Editing an antibody Fv against ribosomal protein uS15

The target is small ribosomal subunit protein uS15 from Methylacidiphilum infernorum: MEVETDKKKLIESFRLHEKDTGSAVVQVALLTQKIKRLTAHLQNNRKDHSSRRGLLRMVNRRRKLLEYLNRTEPEKYREMLSRLSLRK

The starting Fv is: VH: QITLKESGPTLVKPTQTLTLTCSFSGFSLDDPAFADGWIRQPPGKALEWLALIFYNDDKLHTTSLKTRLTISKDTSKNQVVLTMTNMDPVDTATYYCARFRDVVLFGDGEIEIWGQGTTVTVSS VL: ELVLTQPPSVSAAPGQKVTISCSGSSSDGGEYLVSWYQQLPGTAPKLLIYDTNIRHSGIPDRFSGSKSGTSATLGITGLQTGDEADYYCGTYDVVLQDWVFGGGTELTVL

Structure prediction before any mutation:
Amino acid sequence: MEVETDKKKLIESFRLHEKDTGSAVVQVALLTQKIKRLTAHLQNNRKDHSSRRGLLRMVNRRRKLLEYLNRTEPEKYREMLSRLSLRK
Amino acid sequence: QITLKESGPTLVKPTQTLTLTCSFSGFSLDDPAFADGWIRQPPGKALEWLALIFYNDDKLHTTSLKTRLTISKDTSKNQVVLTMTNMDPVDTATYYCARFRDVVLFGDGEIEIWGQGTTVTVSS
Amino acid sequence: ELVLTQPPSVSAAPGQKVTISCSGSSSDGGEYLVSWYQQLPGTAPKLLIYDTNIRHSGIPDRFSGSKSGTSATLGITGLQTGDEADYYCGTYDVVLQDWVFGGGTELTVL
């Protein structure tokens, strides 16, 4: 019962949209959070080269998802960019 | 069609403040995919990045010159302005404005569009 | 602290191939995505290659980018006298929040 409830919460947290573009929006948001946390970590641990490589991979993955959104749903792409850019 | 043009003084005396304006034509500063900024090149030397301003008005400055640099934008005039205080003869350079891919969003921040540059000489 | 190192000069004859390296001083196995710029005499730089190996629109395919280990490489084949220029690599360091250029490479076509 507890395990089944946790699985339902996990599934619901990943199931935001039915389309591929909805999944891309979720992935961009999740990557952005991870990038912020890892960037803050590296500012205090500059010699952690393994984490630096991981950061670069996440940034490149996010770029590819954003380029995918630009090709498939330009309006969502611009909305996502604005939200990410306005987060001061 | 798409152009960036630098304007401002070509001669500045030591200790004076330099103000350079970049005017954009053919596109809008209100594009969240890009950041806009400044690069300089002393005569016969390498390119040196100075500052960036983002869609959301966030700013980055090169660490070595941070206390001397101010960058701002006026979206109604489609202009980006660089101010550099306490000019010295070593600051003699060609100053370029440029359009970068937003470095926070796109990582590598390639510089897609360059202005023609304006040469600033710092001398008495 | 990131320093991008390029050879100060390279030369080759017309029709030959030349390569220009760009190495980061703090890299140990990490990747730096670089962009490459050509600066013809008396002109502003222009973008050749971004994302290490993607040609910018309108750049001929005799210009190529690649990486080997911890360094990036610009390759120019079918060298022409009009390719005489200074070549710069550049990158943004997300951690340092600093944009950096290499020292530049002067290409001479002999």
């Amino acid at each position: 019962m507890e395990v089944e409830t946790d699985k339902k919460k996990l599934i619901e947290s990943f199931r935001l949209h039915e389309k591929d573009t909805g999944s891309a929006v979720v992935q961009v948001a999740l990557l952005t959070q991870k990038i912020k946390r890892l960037t803050a970590h590296l500012q205090n641990n500059r010699k952690d080269h393994s984490s630096r490589r991981g950061l670069l991979r996440m940034v490149n993955r996010r770029r590819k998802l954003l380029e995918y959104l630009n090709r498939t749903e330009p309006e969502k792409y611009r909305e996502m960019l604005s939200r990410l850019s306005l987060r001061k | 069609q798409i152009t960036l043009k630098e304007s401002g003084p070509t001669l500045v005396k030591p200790t004076q403040t330099l103000t350079l304006t970049c005017s954009f034509s053919g596109f809008s500063l209100d594009d969240p995919a890009f950041a806009d900024g400044w690069i300089r090149q002393p005569p016969g030397k390498a390119l040196e990045w100075l500052a960036l301003i983002f869609y959301n008005d966030d700013k980055l400055h090169t660490t070595s010159l941070k206390t001397r640099l101010t960058i701002s934008k006026d979206t109604s005039k489609n202009q980006v302005v660089l101010t550099m205080t306490n000019m010295d003869p070593v600051d003699t350079a060609t100053y370029y404005c440029a359009r970068f891919r937003d470095v926070v969003l796109f990582g590598d921040g390639e510089i897609e569009i360059w202005g023609q540059g304006t040469t600033v000489t710092v001398s008495s | 602290e990131l320093v991008l190192t390029q050879p100060p000069s390279v030369s080759a004859a017309p029709g030959q191939k030349v390569t220009i390296s760009c190495s980061g001083s703090s890299s140990d196995g990490g990747e730096y995505l670089v962009s490459w710029y050509q600066q013809l005499p008396g002109t502003a730089p222009k973008l050749l290659i971004y994302d290490t190996n993607i040609r910018h629109s309108g750049i001929p395919d005799r210009f190529s980018g690649s990486k080997s280990g911890t360094s990036a490489t610009l390759g120019i084949t079918g060298l022409q006298t009009g390719d005489e220029a200074d070549y710069y690599c550049g990158t943004y360091d997300v951690v340092l929040q600093d944009w950096v250029f290499g020292g530049g490479t002067e290409l001479t076509v002999l």

The site is mostly helical. It mixes exposed leucines, including Leu42, Leu55, Leu66, Leu81 and Leu84, with basic residues such as Arg52, Arg63 and the terminal Lys88. Antibody residues are always marked VH or VL, and the rest are the target's; numbering is sequential along each chain. Every structure and effect on binding here is predicted by a model, not measured. Each design is made from, and compared with, the best so far, called the template.

The first design changes VH proline 32, which rests on Leu81 from CDR-H1, to glutamate. The variant shows reduced predicted binding. The model cannot place it reliably, but a flexible, charged side chain is probably a poor substitute for a rigid ring against leucine.

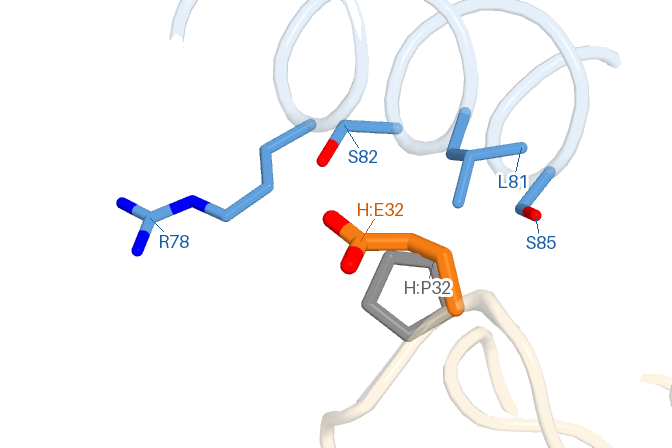
VH proline 32 to glutamate, overlaid on the template's pose, with the old side chain gray, the new one orange, and target Arg78, Leu81, Ser82 and Ser85 blue. Only one of the repeated predictions is pictured each time, with dashes for its possible hydrogen bonds; the discussion ignores those that don't recur across predictions.

Next come VH tyrosine 55 to glutamine and VH glutamate 110 to alanine. The tyrosine lies against Ser85, and the glutamate forms a salt bridge with Arg63. The model says the pair weakens the interface. No dependable pose emerges, and the missing ring or the missing charge could be responsible.

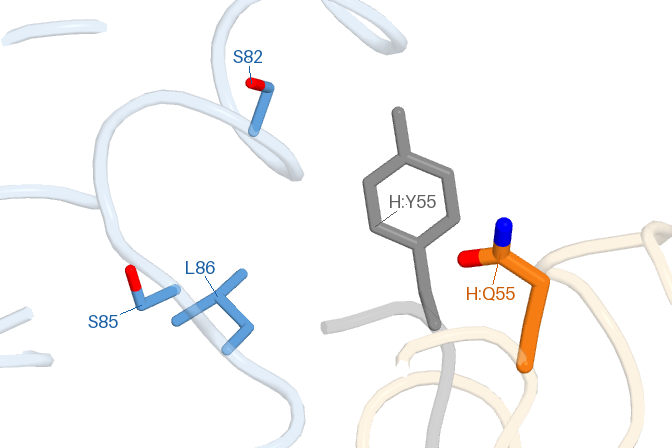
VH tyrosine 55 to glutamine, near Ser82, Ser85 and Leu86.

VH arginine 101 to lysine is paired with VL tyrosine 32 to histidine. The arginine sits near the like charge of Arg63, while the tyrosine grazes Arg52 and Leu56. This variant probably binds less strongly, by the model's estimate. Its placement is uncertain and the cause unclear, though lysine keeps the positive charge and would do little to relieve any repulsion.

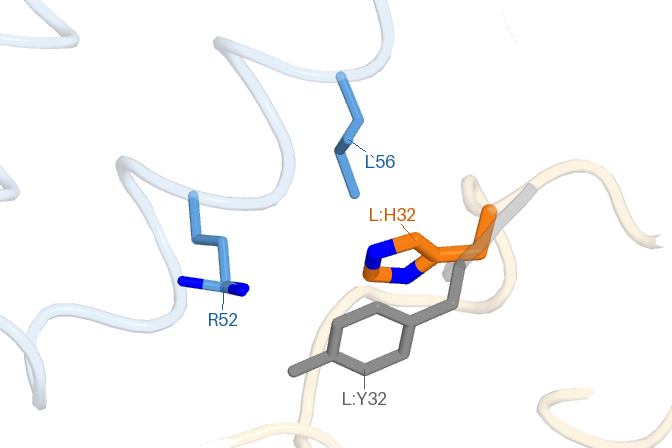
VL tyrosine 32 to histidine, near Arg52 and Leu56.

Another design takes VH aspartate 108 to proline and VL aspartate 93 to glycine. These acids pair with Arg63 and Arg52, respectively. Predicted binding falls sharply, and the model settles on no clear pose. Besides removing charges, the edits may distort both CDR3 loops, since proline restricts a backbone and glycine loosens it.

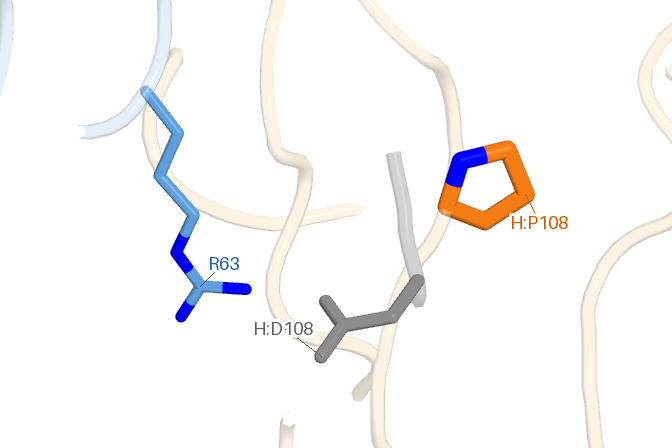
VH aspartate 108 to proline, overlaid on the template's pose beside Arg63.

In CDR-L3, VL valine 95 to isoleucine comes with VL tryptophan 99 to tyrosine. The valine touches Leu42, Gln43 and Arg52; the tryptophan has no consistent contact. The model says these edits strengthen the interface, and both enter the template. The isoleucine meets Leu42, Arg52 and Leu55, while the tyrosine still has no steady partner. Elsewhere, VH Pro32 gains a backbone hydrogen bond to Ser85, and VL Glu31 reaches Leu56. An extra carbon plausibly fills the leucine patch better, though the two edits cannot be separated.

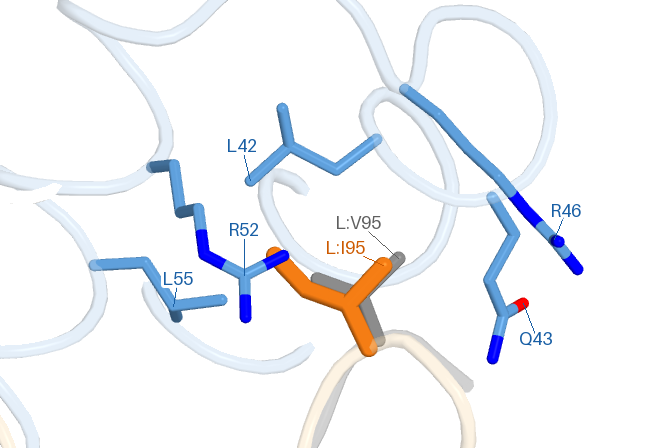
VL valine 95 to isoleucine, among Leu42, Gln43, Arg46, Arg52 and Leu55.

VH proline 32 to leucine is then combined with VL isoleucine 95 to aspartate. The proline contacts Leu81, Ser82 and Ser85, and the isoleucine occupies the patch just described. The variant is expected to bind far less strongly. It has no reliable pose; burying a carboxylate against leucines is a likely cost, and losing the proline may add to it.

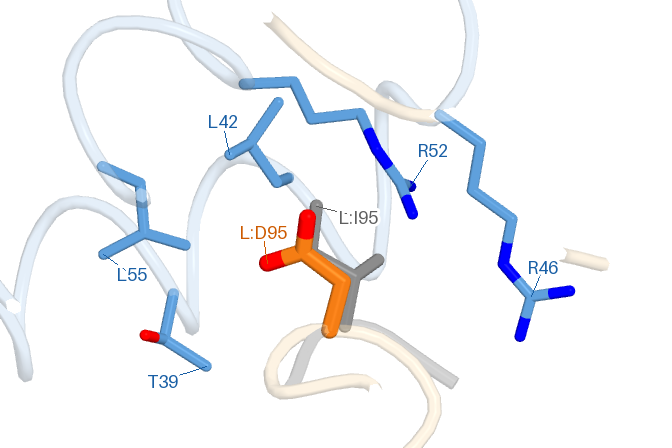
VL isoleucine 95 to aspartate, overlaid on the template's pose near Leu42, Arg52 and Leu55.

The next edits are VH tyrosine 55 to isoleucine and VH leucine 105 to asparagine. The tyrosine covers Ser85 and Leu86, and the leucine, in CDR-H3, leans on Leu84. Computed binding is greatly reduced, with no trustworthy placement. A polar amide probably suits Leu84 poorly, but the lost aromatic ring may matter too.

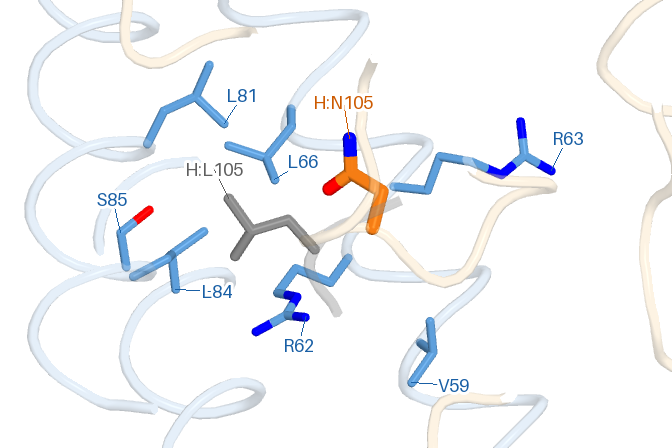
VH leucine 105 to asparagine, with Arg62, Leu66, Leu81 and Leu84 around it.

VL tyrosine 92 to tryptophan alters a residue with no stable target contact. The model says this weakens the interface. The tryptophan makes no steady contact either, yet VH Pro32 loses its bond to Ser85, VH Tyr55 leaves Leu86, and VH Asp102 loses a salt bridge to Lys88. The larger ring may act indirectly, shifting how the Fv sits.

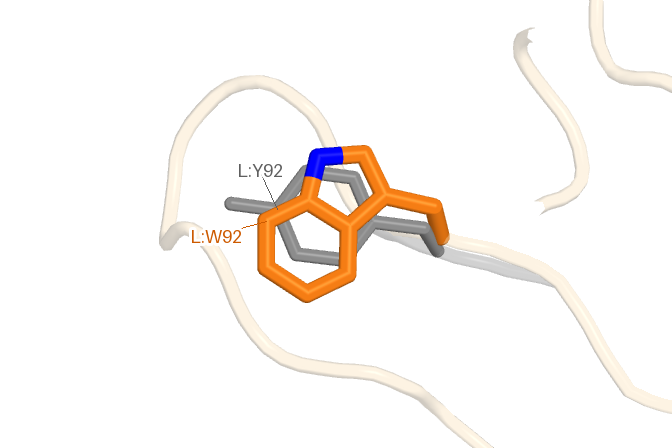
VL tyrosine 92 to tryptophan, with no target residue near enough to draw.

VH aspartate 58 to glutamate accompanies VH aspartate 108 to glutamine. The former aspartate brushes Lys88, and the latter pairs with Arg63. The variant is predicted to bind about as strongly, so the template stays. The glutamate now lies against Lys88, while the glutamine only skims Arg63. VH Pro32 loses its Ser85 bond and VH Phe106 its Leu81 contact, so gains and losses may cancel.

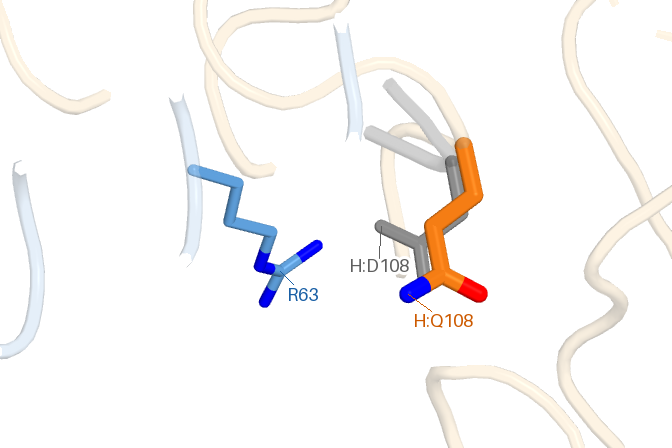
VH aspartate 108 to glutamine, beside Arg63.

VH leucine 105 to valine, made alone, shortens the side chain that meets Leu84. The variant shows much lower predicted binding. Valine contacts Leu66 and Leu86 instead, VH Pro32 loses its Ser82 contact and Ser85 bond, and VH Tyr55 comes off Leu86. Hydrophobicity alone seems insufficient here; leucine's reach and shape probably help seat the neighbouring loops.

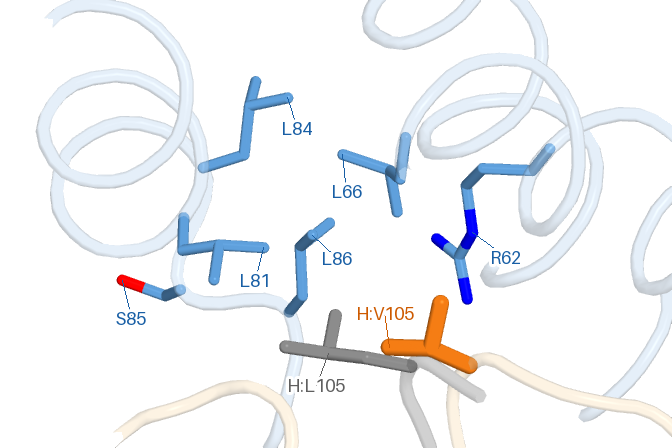
VH leucine 105 to valine, near Leu66, Leu81, Leu84 and Leu86.

In CDR-L1, VL aspartate 28, which now lies against Leu56, goes to glutamine. The modelled interface weakens. Glutamine hydrogen-bonds to Arg52, and VH Asp58 gains a salt bridge to Arg87, but VH Pro32 and VH Asn56 lose their hydrogen bonds to Ser85, and VH Tyr55 loses Leu86. The new polar contacts apparently do not repay the looser grip around Ser85.

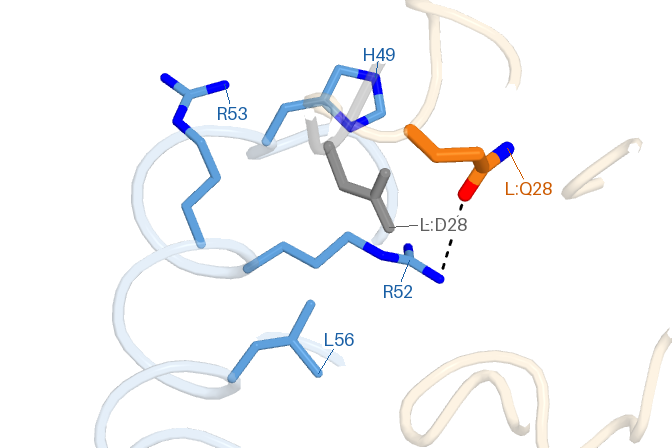
VL aspartate 28 to glutamine, near His49, Arg52, Arg53 and Leu56.

VH phenylalanine 54 to tryptophan is tried with VH phenylalanine 106 to glutamate. The first ring rests on Lys88; the second contacts Arg63, Leu66 and Leu81, with a backbone hydrogen bond to Arg63. The variant is expected to bind much less strongly and cannot be placed with confidence. Glutamate probably fits the leucines badly despite the nearby arginine, although the tryptophan could also contribute.

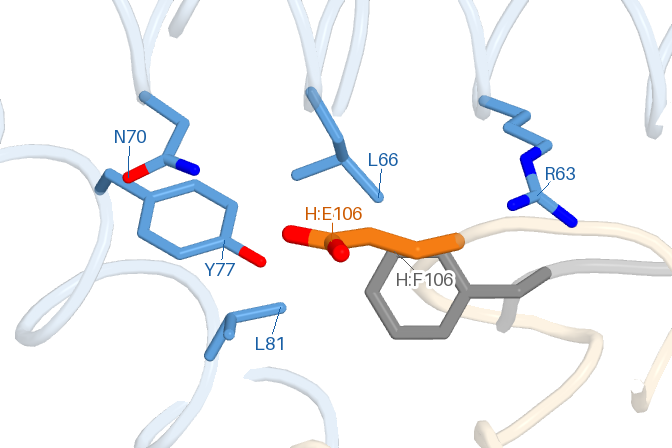
VH phenylalanine 106 to glutamate, overlaid on the template's pose near Arg63, Leu66, Tyr77 and Leu81.

VH phenylalanine 54 to alanine replaces the ring beside Lys88 with a methyl group. Predicted binding drops steeply, and no convincing pose remains. The ring may support the lysine's aliphatic stem, the surrounding antibody loops, or both.

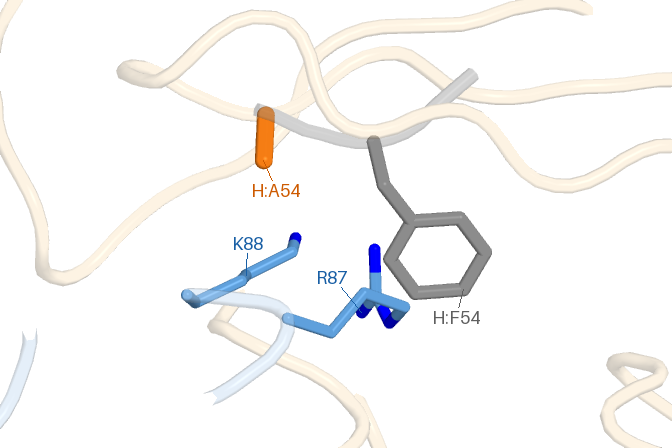
VH phenylalanine 54 to alanine, near Arg87 and Lys88.

VH phenylalanine 54 to serine puts a small polar group at the same Lys88 contact. The model says this greatly weakens the interface. Serine makes no lasting contact. VH Tyr55 and VH Leu105 find new interactions, but VH Pro32 loses its hold on Ser82 and Ser85, and VH Tyr55 on Leu86. Taken with alanine, this suggests the position needs bulk.

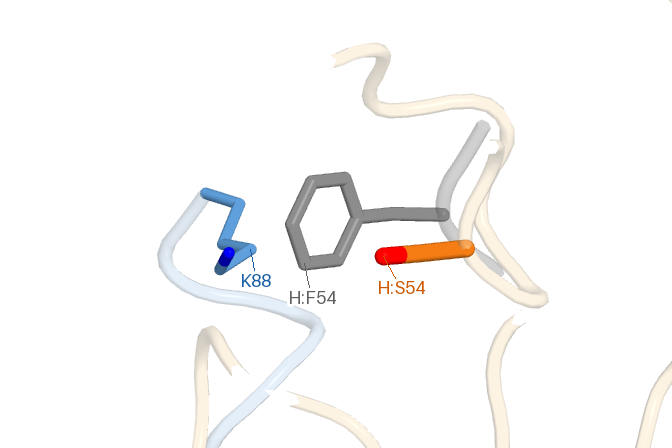
VH phenylalanine 54 to serine, beside Lys88.

VH aspartate 108 to glutamine returns, now with VL leucine 96 to alanine. The aspartate pairs with Arg63, and the leucine lies against Arg46. This variant is predicted to bind more strongly, and both edits join the template. Glutamine lies along Arg63 and hydrogen-bonds to it, while alanine hardly reaches Arg46. VL Ile95 picks up Arg46 and VL Glu31 meets Arg53, although VL Asp93 loses its salt bridge to Arg52. Since the earlier glutamine design was neutral, trimming the leucine may help CDR-L3 settle, but neither edit is tested alone.

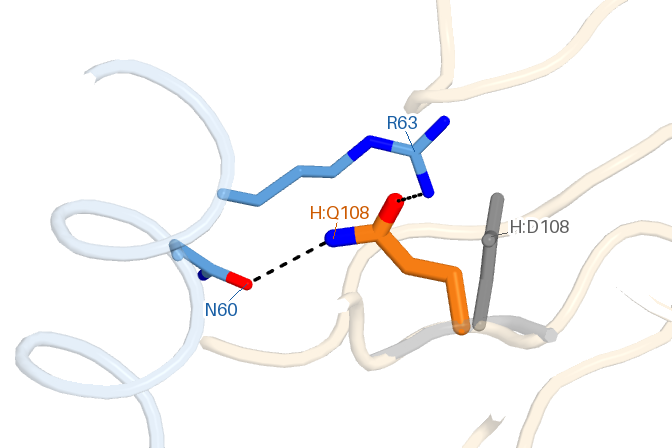
VH aspartate 108 to glutamine, near Asn60 and Arg63.

VH alanine 33 to glutamate lengthens a CDR-H1 residue that lightly touches Tyr77 and Leu81. The variant shows improved predicted binding and becomes the template. Glutamate rests on Leu81 and forms a salt bridge with Arg78. VH Asp31 also pairs with Arg78, VH Arg101 pairs with Glu67, and VL Asp51 no longer sits near Glu67's like charge. Glutamate seems to suit this spot by offering methylenes to the leucine and a carboxylate to the arginine.

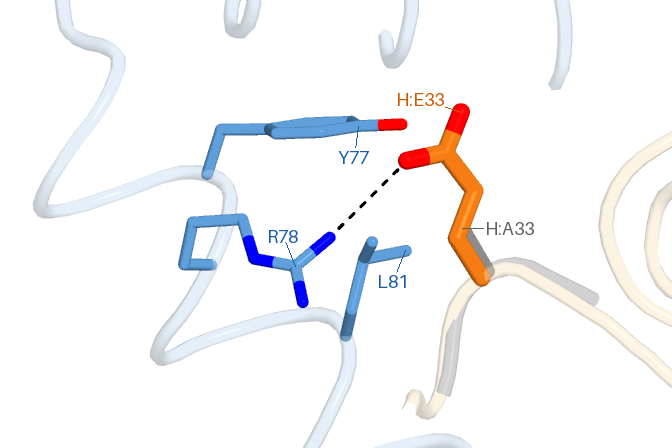
VH alanine 33 to glutamate, near Tyr77, Arg78 and Leu81.

VH glycine 107 to leucine adds a side chain where CDR-H3 just brushes Val59. The model says the interface weakens greatly. Leucine does contact Val59, and VL Tyr32 hydrogen-bonds to Arg52, but VH Pro32 loses its Ser85 bond, VH Arg101 loses Glu67, and VL Asp51 again approaches that acid. The loop probably needs glycine's small size or backbone freedom.

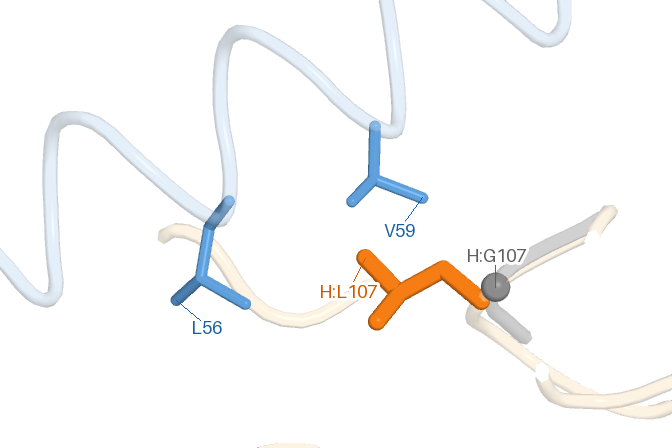
VH glycine 107 to leucine, near Leu56 and Val59.

The best design overall carries VH Glu33 and VH Gln108 with VL Ile95, VL Ala96 and VL Tyr99. Its predicted binding is far better than that of the starting Fv, though the model is only moderately confident of the interface.

Its sequence is: VH: QITLKESGPTLVKPTQTLTLTCSFSGFSLDDPEFADGWIRQPPGKALEWLALIFYNDDKLHTTSLKTRLTISKDTSKNQVVLTMTNMDPVDTATYYCARFRDVVLFGQGEIEIWGQGTTVTVSS VL: ELVLTQPPSVSAAPGQKVTISCSGSSSDGGEYLVSWYQQLPGTAPKLLIYDTNIRHSGIPDRFSGSKSGTSATLGITGLQTGDEADYYCGTYDVIAQDYVFGGGTELTVL

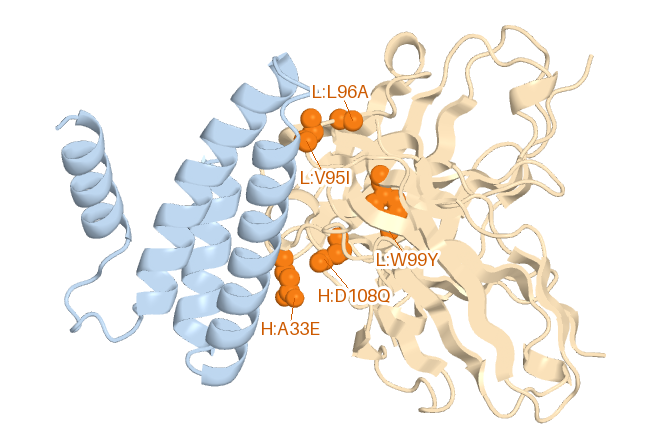
The whole final complex, with the target pale blue, the Fv pale orange, and side chains that differ from the start as orange spheres.

For this target, the predictions favor closely fitted nonpolar side chains on the leucines: VH Leu105 against Leu84, VH Phe106 against Leu66 and Leu81, and VL Ile95 against Leu42 and Leu55. They favor keeping the ring of VH Phe54 beside Lys88, and VH Pro32 and VH Tyr55 around Ser85, where contacts slip in several designs with weaker predicted binding. Around these anchors, acids suit the basic residues, with VH Asp31 and VH Glu33 at Arg78, VH Asp102 at Lys88, and VH Glu110 at Arg63. Not every salt bridge appears necessary, since neutral VH Gln108 can serve at Arg63, in the best design alongside a small VL Ala96.

The predictions argue against shrinking VH Phe54 or VH Leu105, enlarging VH Gly107 or VL Tyr92, and exchanging VL Asp28 for glutamine. Less directly, the paired edits warn against putting short polar groups or acids in place of the nonpolar anchors, or introducing proline and glycine in place of the CDR3 aspartates. A new contact seems worth little if it unseats the rest of the Fv.